Engineer: The target is an ACT domain-containing protein from Spirosomataceae: MYEQPQPDLPTLPSWQTVFQITGFDRLNFVGDVTNAIPQDEHCRILNLSFEADGVRAFGHLTVQTNDQQHFLLITRRLQSVKGLVSITQIN

The starting antibody Fv, numbered sequentially along each chain, is: VH: QVQLQQSGAELVRPGTSVKVSCKASGYSSTSSPIQWIKQRPGQGLEWIGVIDMDSGVTDYNANFKGKATLTADKSSSIVYMQLSSLTSDDSAVYFCARGIMTPNTAKYYWGQGTTLTVSS VL: DVVMTQTPLSLPVSLGDQASISCSSSQSLLHTNGNNMLHWYLQKPGQSPKLLIYKASTRASGVPDRFSGSGSGTYFTLKISRVEAEDLGVYFCSQQLQLPLTFGGGTKLEIK

Computed backbone of the complex, before any changes:
């Protein structure tokens, strides 16, 4: 059983980003959102929470990045997810 | 010590392709993705694109889509930039760059540059 | 794209003078985390650029304290309190708030 990690991070609030995301409720929308985040030590998903109502999918994605350039790459990839309606950084 | 060592100068004919390499020594998990920057003589700096060596993810300046292709060989710590359909406008010095940019630190390293001359 | 405008294009000085270079952006560079994502580089003749100042005002490692950066939002200034011969070259500002990364046109610091 894989659990989502909650690591102790000594000084991360400036590189921890919470996105509010809305998209169309379609097959693999949330999967495509998670696939936009590279799975390496430079970028981590800290939290993912999505709901769907049959028309829209909406929720929050929290990511940790090591630097601004990885953050910019992730943001560009998230903006390109098919079915995306809006994405807003809320922190 | 972090170093970016680029391949040597290239003299090529129009309409051909060229592949420039950038070897990243001292790479660590805190290193940023590798950027590529163009500088024509007497002109400013132009961002070409970026590649994350670990994931292979890329992004390009729209002006260089179709012109530049970035790839990486993670096992050798080398990134490549291929420029296609070369014209005289492609004659420039090309830099690779990377850094460590956290909230409290920033170090940014540029390769020595690769001069490309496209001559008929 | 964020347009970066840098002035002056050329800045002739005598050694020991104070120098001031300005950079403006077509939109705010203030990130929601409170950082201004503006950086300054120096490119000496025949060399690659080197980072001087990041996040508008923080000196990079090994950069002398005669270099200082200030500003926020859309307007930024780099100052050199006492110009030395090793400071000559072309200075660039750059923004790292969004892709594509963009640069100012450069300021050549030279001896009059």
């Amino acid at each position: 059983m894989y659990e989502q990690p909650q690591p102790d991070l000594p000084t991360l609030p400036s590189w921890q980003t919470v996105f509010q995301i809305t998209g169309f409720d379609r097959l693999n929308f949330v999967g495509d959102v998670t696939n936009a985040i590279p799975q390496d030590e430079h970028c981590r998903i800290l939290n993912l929470s999505f709901e769907a109502d049959g028309v829209r999918a909406f929720g929050h994605l929290t990511v940790q990045t090591n630097d601004q350039q990885h953050f910019l790459l992730i943001t560009r990839r998230l903006q390109s997810v098919k079915g995306l309606v809006s994405i807003t950084q809320i922190n | 010590q972090v170093q970016l060592q680029q391949s040597g100068a290239e003299l090529v004919r129009p309409g051909t392709s060229v592949k420039v390499s950038c070897k990243a020594s001292g790479y660590s998990s805190t290193s940023s993705p590798i950027q590529w920057i163009k500088q024509r003589p007497g002109q400013g700096l132009e961002w070409i694109g970026v590649i994350d060596m670990d994931s292979g993810v890329t992004d390009y300046n729209a002006n260089f889509k179709g012109k530049a292709t970035l790839t990486a060989d993670k096992s050798s710590s080398i990134v490549y930039m291929q420029l296609s359909s070369l014209t005289s406008d492609d004659s420039a010095v090309y830099f690779c760059a990377r850094g460590i940019m956290t909230p409290n630190t920033a170090k940014y390293y540029w390769g020595q540059g690769t001069t490309l001359t496209v001559s008929s | 794209d964020v347009v970066m405008t840098q002035t002056p294009l050329s800045l002739p000085v005598s050694l020991g003078d104070q120098a001031s270079i300005s950079c403006s952006s077509s939109q705010s560079l203030l990130h929601t985390n409170g950082n201004n994502m503006l950086h300054w580089y120096l490119q000496k003749p025949g060399q690659s650029p080197k980072l001087l100042i990041y996040k508008a005002s923080t000196r990079a490692s090994g950069v002398p304290d005669r270099f200082s950066g200030s500003g926020s939002g859309t307007y930024f200034t780099l100052k050199i309190s006492r110009v030395e011969a090793e400071d000559l070259g072309v200075y660039f500002c750059s923004q790292q708030l969004q892709l594509p990364l963009t640069f100012g046109g450069g300021t050549k610091l030279e001896i009059k």

Analyst: Every structure and binding outcome here is a computed prediction, not a measurement.

Engineer: The first trial combines heavy S29T, V57D and P103G with light M37H. The starting design has no reliable pose, so their original contacts are unknown. Is predicted affinity enhanced?

Analyst: No, diminished. The pose remains uncertain, so contacts cannot explain why. We keep the starting design.

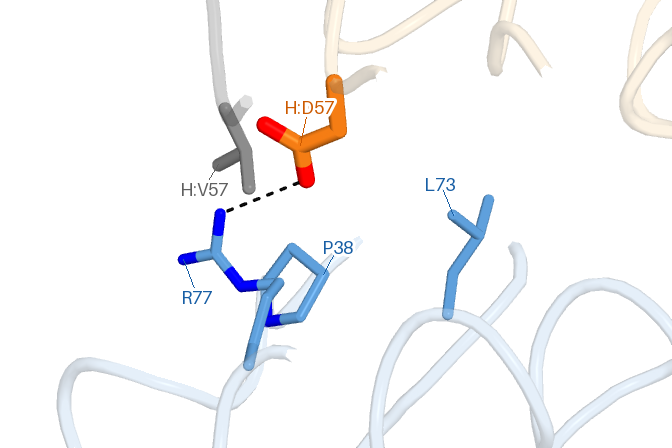
Heavy V57D with target P38, L73 and R77, showing the old side chain in gray, the new in orange and the target in blue. Throughout, dashed lines are the polar contacts of just the one model drawn; the discussion ignores those that don't recur across predictions.

Engineer: Does heavy V57Y alone, in CDR-H2, improve or worsen modelled binding?

Analyst: It improves it, giving the best design so far. The tyrosine lies against target helix residues L73 and R77. Its ring probably suits both leucine and arginine's hydrocarbon stem.

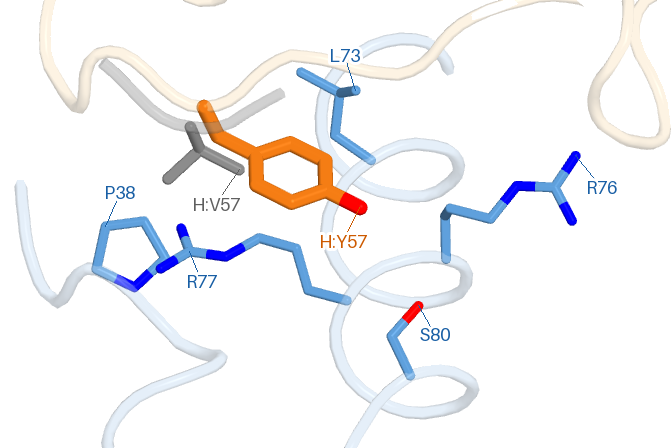
Heavy V57Y with target L73, R76 and R77.

Engineer: Next come heavy I100M and N104D with light T32F and Q96N. Neither CDR-H3 residue has a steady contact. Light T32 hydrogen-bonds to target Q89 and N91's backbone, and light Q96 to target Q69 and, through its own backbone, Q68. Where does this rank?

Analyst: Above the best design so far in predicted binding, so all four stay. Heavy M100 grazes target D67, heavy D104 meets P13, and light F32 covers T17, F71, Q89 and N91. Light N96 keeps only the Q68 bond. Light H31 gains a bond to target Q68, while heavy D54 loses one to H42. Added packing may outweigh the lost bonds, but no replacement can take sole credit.

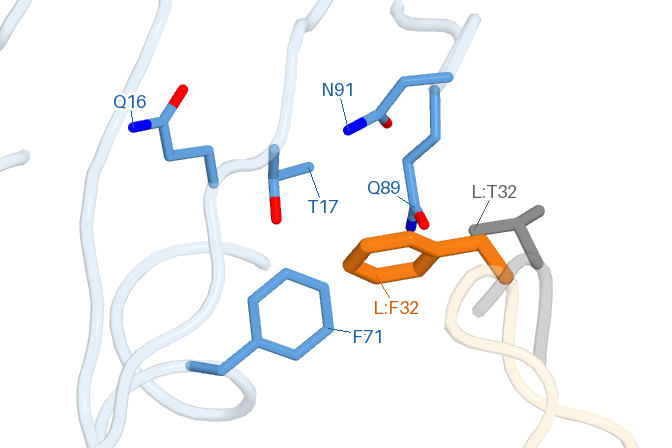
Light T32F with target T17, F71, Q89 and N91.

Engineer: Heavy Y57 now touches target L73, R76 and R77. Does heavy Y57K make a weaker predicted binder?

Analyst: Yes, far weaker, with no dependable pose. Lysine removes the ring and likely puts positive charge beside two arginines. Tyrosine stays.

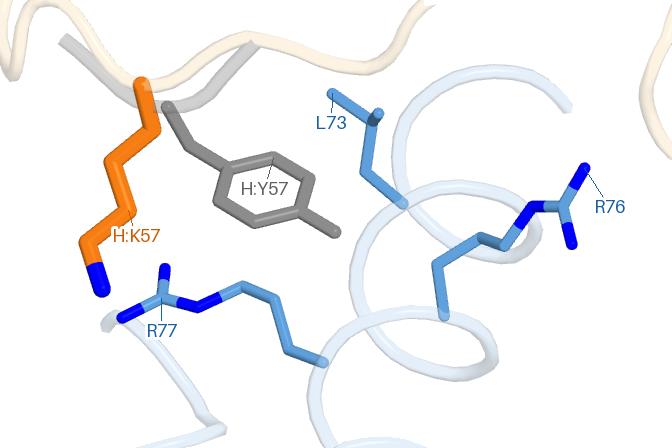
Heavy Y57K laid onto the earlier pose, with target L73, R76 and R77.

Engineer: Heavy P33, in CDR-H1, rests on target Q69, H70 and L73. Does heavy P33L enhance computed affinity?

Analyst: Yes, and it carries forward. Leucine touches the same residues, perhaps filling the space better. Heavy M100 also reaches target H42, while light F32 leaves F71.

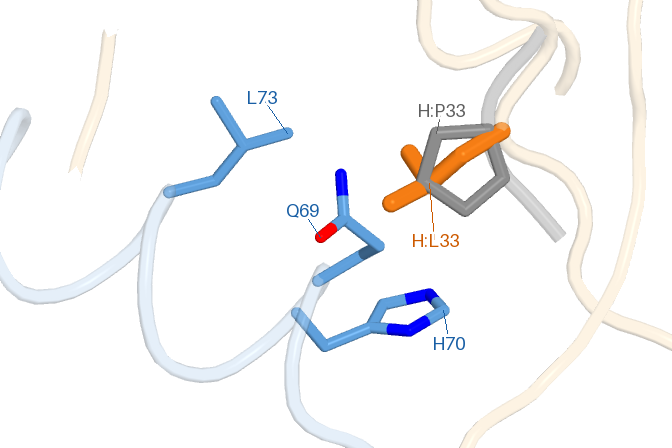
Heavy P33L with target Q69, H70 and L73, the old binder laid onto the new pose.

Engineer: Heavy Y57 contacts target L73 and R77, and heavy D59 forms a salt bridge with R76. Do heavy Y57R and D59I together help or hurt?

Analyst: They greatly worsen predicted binding and are dropped. No reliable pose emerges. Adding a positive charge and removing a negative one plausibly suits these arginines poorly, though the effects cannot be separated.

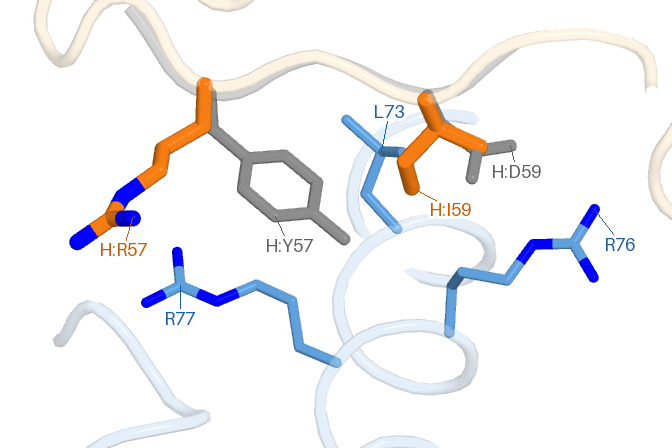
Heavy Y57R and D59I laid onto the earlier pose, with target L73, R76 and R77.

Engineer: Light L99, in CDR-L3, leans on target L72 and R76. How does light L99D rank?

Analyst: Below the best design so far in modelled binding, so leucine remains. Aspartate keeps target L72 but loses R76, although heavy M100 gains L12. This spot seems to favor nonpolar packing despite the nearby arginine.

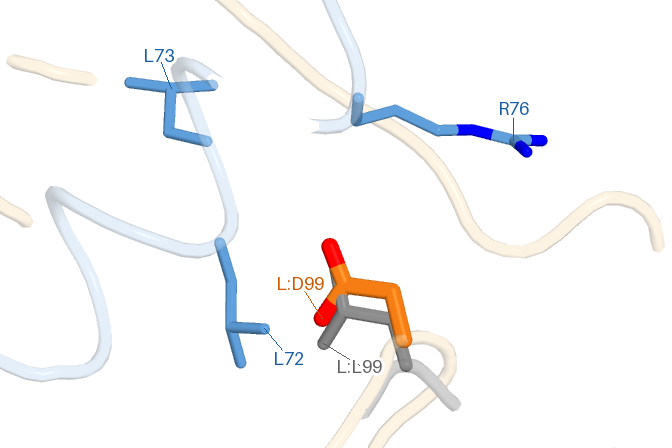
Light L99D with target L72, L73 and R76.

Engineer: Heavy S32 only brushes target H70, and heavy D59 pairs with R76. Do heavy S32R and D59E weaken predicted binding?

Analyst: They strengthen it, in fact, and both are kept. Heavy R32 has no steady contact, while heavy E59 retains the salt bridge and adds target L73. Glutamate's extra reach may help, but it is not tested alone.

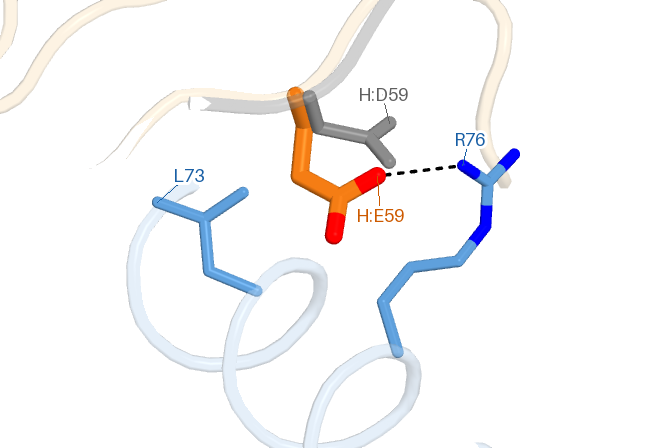
Heavy D59E with target L73 and R76.

Engineer: Now take heavy L33Y and T102A with light F32L and N96M. Heavy L33 touches target Q69, H70 and L73, and heavy T102 grazes P13 and N66. Light F32 covers target W15, T17, Q89 and N91, and light N96's backbone bonds to Q68. Is expected affinity enhanced?

Analyst: No, greatly diminished, so none stays. The pose shifts. Heavy Y33 adds a hydrogen bond to target H70, light M96 adds packing against Q68, and heavy A102 changes little. However, light L32 loses target W15 and T17, heavy M100 loses H42, and light H31 loses Q68. These losses may outweigh the gains, with no single cause isolated.

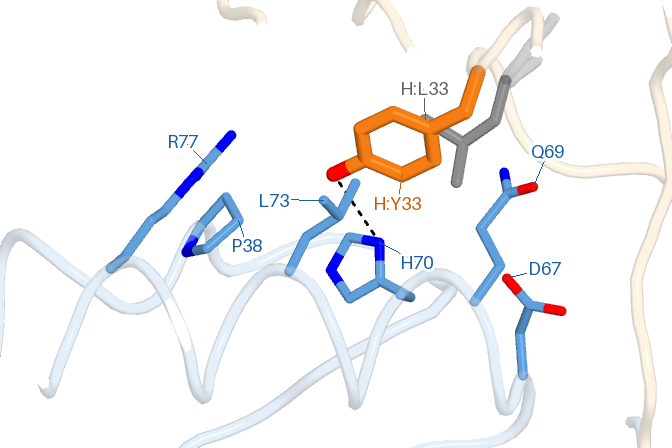
Heavy L33Y with target Q69, H70 and L73.

Engineer: Heavy S28, in CDR-H1, has no steady target contact. Does heavy S28T improve or worsen modelled binding?

Analyst: Neither; it looks neutral, and serine stays. Threonine makes no lasting contact either, and light H31 loses its bond to target Q68 at no apparent cost.

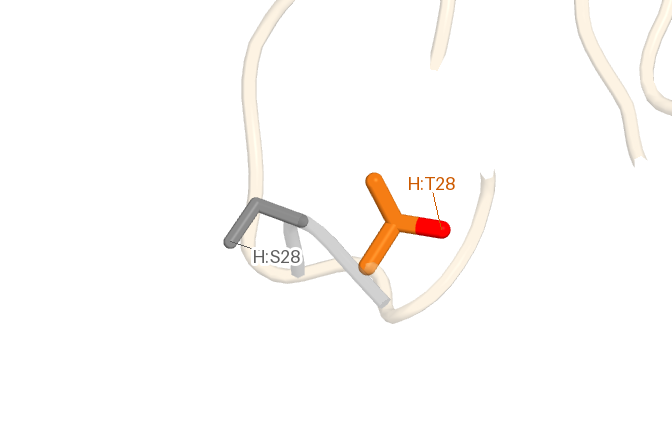
Heavy S28T, with no target residue close enough to draw.

Engineer: Light N96 bonds to target Q68 through its backbone. Where does light N96K rank?

Analyst: Far below the best design so far in predicted binding, so it is discarded. The pose becomes uncertain. Even at a backbone contact, a long, charged side chain may be hard to accommodate.

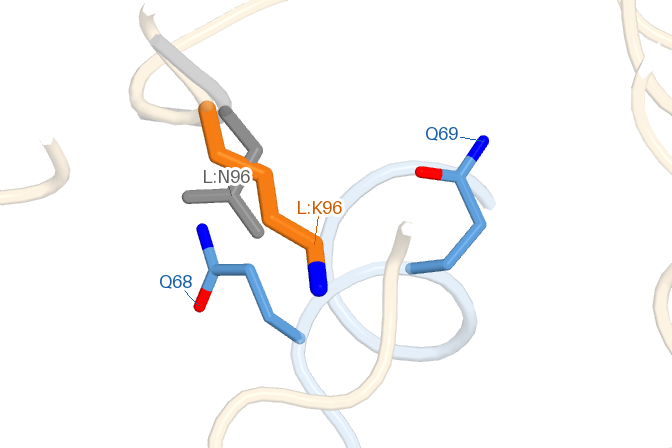
Light N96K laid onto the earlier pose, with target Q68 and Q69.

Engineer: Light H31, in CDR-L1, hydrogen-bonds to target Q68. Does light H31D make a weaker binder?

Analyst: It is predicted to be stronger, and becomes the best design so far. Aspartate has no steady contact, and light F32 loses target W15, so the contacts do not explain the gain.

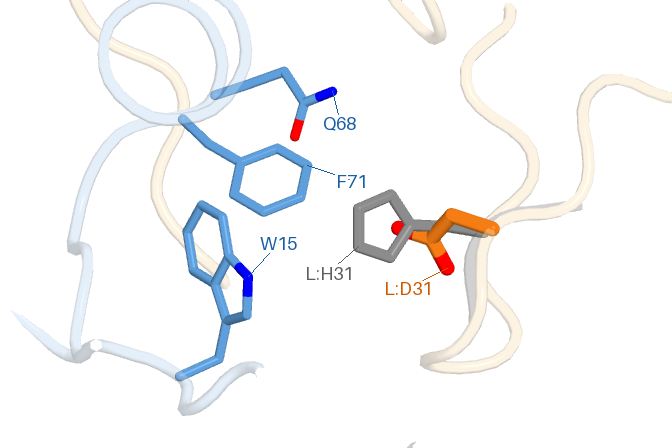
Light H31D with target W15, Q68 and F71.

Engineer: Consider heavy Y57W and D104I with light F32L and N96H. Heavy Y57 touches target L73 and R77, and heavy D104 touches P13. Light F32 meets target Q89 and N91, while light N96 bonds to and rests against Q68. Is computed affinity enhanced?

Analyst: No, sharply diminished, and the set is dropped. In a shifted pose, heavy W57 meets target N35, P38 and R77, and heavy I104 retains P13. Light L32 keeps only target Q89, and light H96 merely skims Q68 and L72. Heavy M101 gains packing on target Q68, but heavy L33, V50 and W57 all miss L73. Uncovering that leucine may be costly, though no one replacement can be blamed.

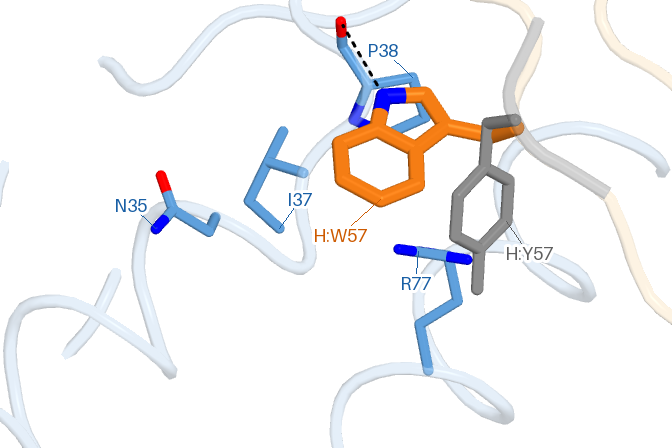
Heavy Y57W with target N35, P38 and R77, the old binder laid onto the new pose.

Engineer: Heavy S29 has no steady target contact. Does heavy S29D help or hurt?

Analyst: Neither; predicted binding is about the same, so serine remains. Aspartate also finds no lasting partner, which probably explains the indifference.

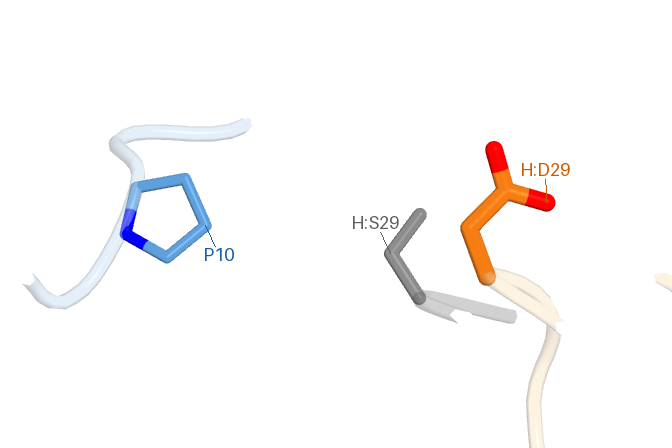
Heavy S29D with target P10.

Engineer: Heavy M101, in CDR-H3, hydrogen-bonds through its backbone to target D67 and to Q68's backbone. How does heavy M101H rank?

Analyst: Far below the best design so far in modelled binding, so methionine stays. The pose shifts: histidine contacts target L12 and H42 and bonds to D67, but the Q68 bond disappears. Heavy M100 loses target L12, H42 and N66, while light F32 gains I90. The ring seems to displace the loop from its earlier fit.

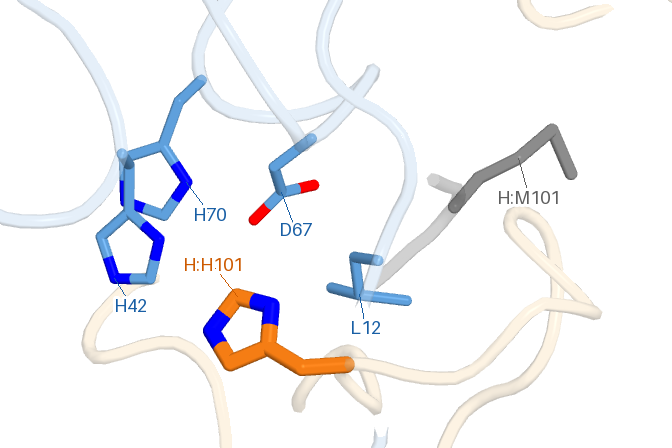
Heavy M101H with target L12, H42 and D67, the old binder laid onto the new pose.

Engineer: Which design is best overall?

Analyst: The one from the light H31D trial, with a confident modelled interface and far better predicted binding than the start. It carries heavy S32R, P33L, V57Y, D59E, I100M and N104D, plus light H31D, T32F and Q96N: VH: QVQLQQSGAELVRPGTSVKVSCKASGYSSTSRLIQWIKQRPGQGLEWIGVIDMDSGYTEYNANFKGKATLTADKSSSIVYMQLSSLTSDDSAVYFCARGMMTPDTAKYYWGQGTTLTVSS VL: DVVMTQTPLSLPVSLGDQASISCSSSQSLLDFNGNNMLHWYLQKPGQSPKLLIYKASTRASGVPDRFSGSGSGTYFTLKISRVEAEDLGVYFCSQNLQLPLTFGGGTKLEIK

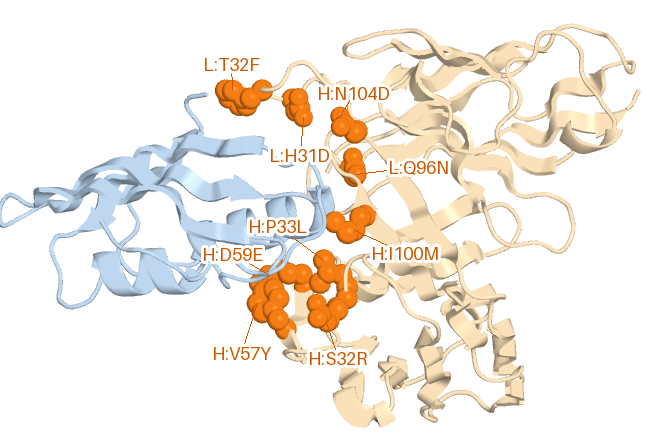
The final complex, with the target pale blue, the binder pale orange and side chains that differ from the start as orange spheres.

Engineer: What does this target want from a binder?

Analyst: The predictions favor covering its helix from Q68 to R77. Heavy L33, V50 and Y57 surround target L73 with nonpolar surface, acidic heavy E59 pairs with R76, and light L99 packs against L72 and R76. Polar heavy Q35 bonds to target Q69.

They also favor flexible heavy M101 and compact light N96, whose backbones hold target D67 and Q68. At the edges, heavy M100 lies against target L12 and H42, heavy P103 against P13 to W15, and aromatic light F32 against Q89 and N91.

They disfavor positive charge at heavy 57, lysine at light 96, aspartate at light 99 and histidine at heavy 101. New hydrogen bonds appear to be poor compensation when the pose shifts and established packing is lost.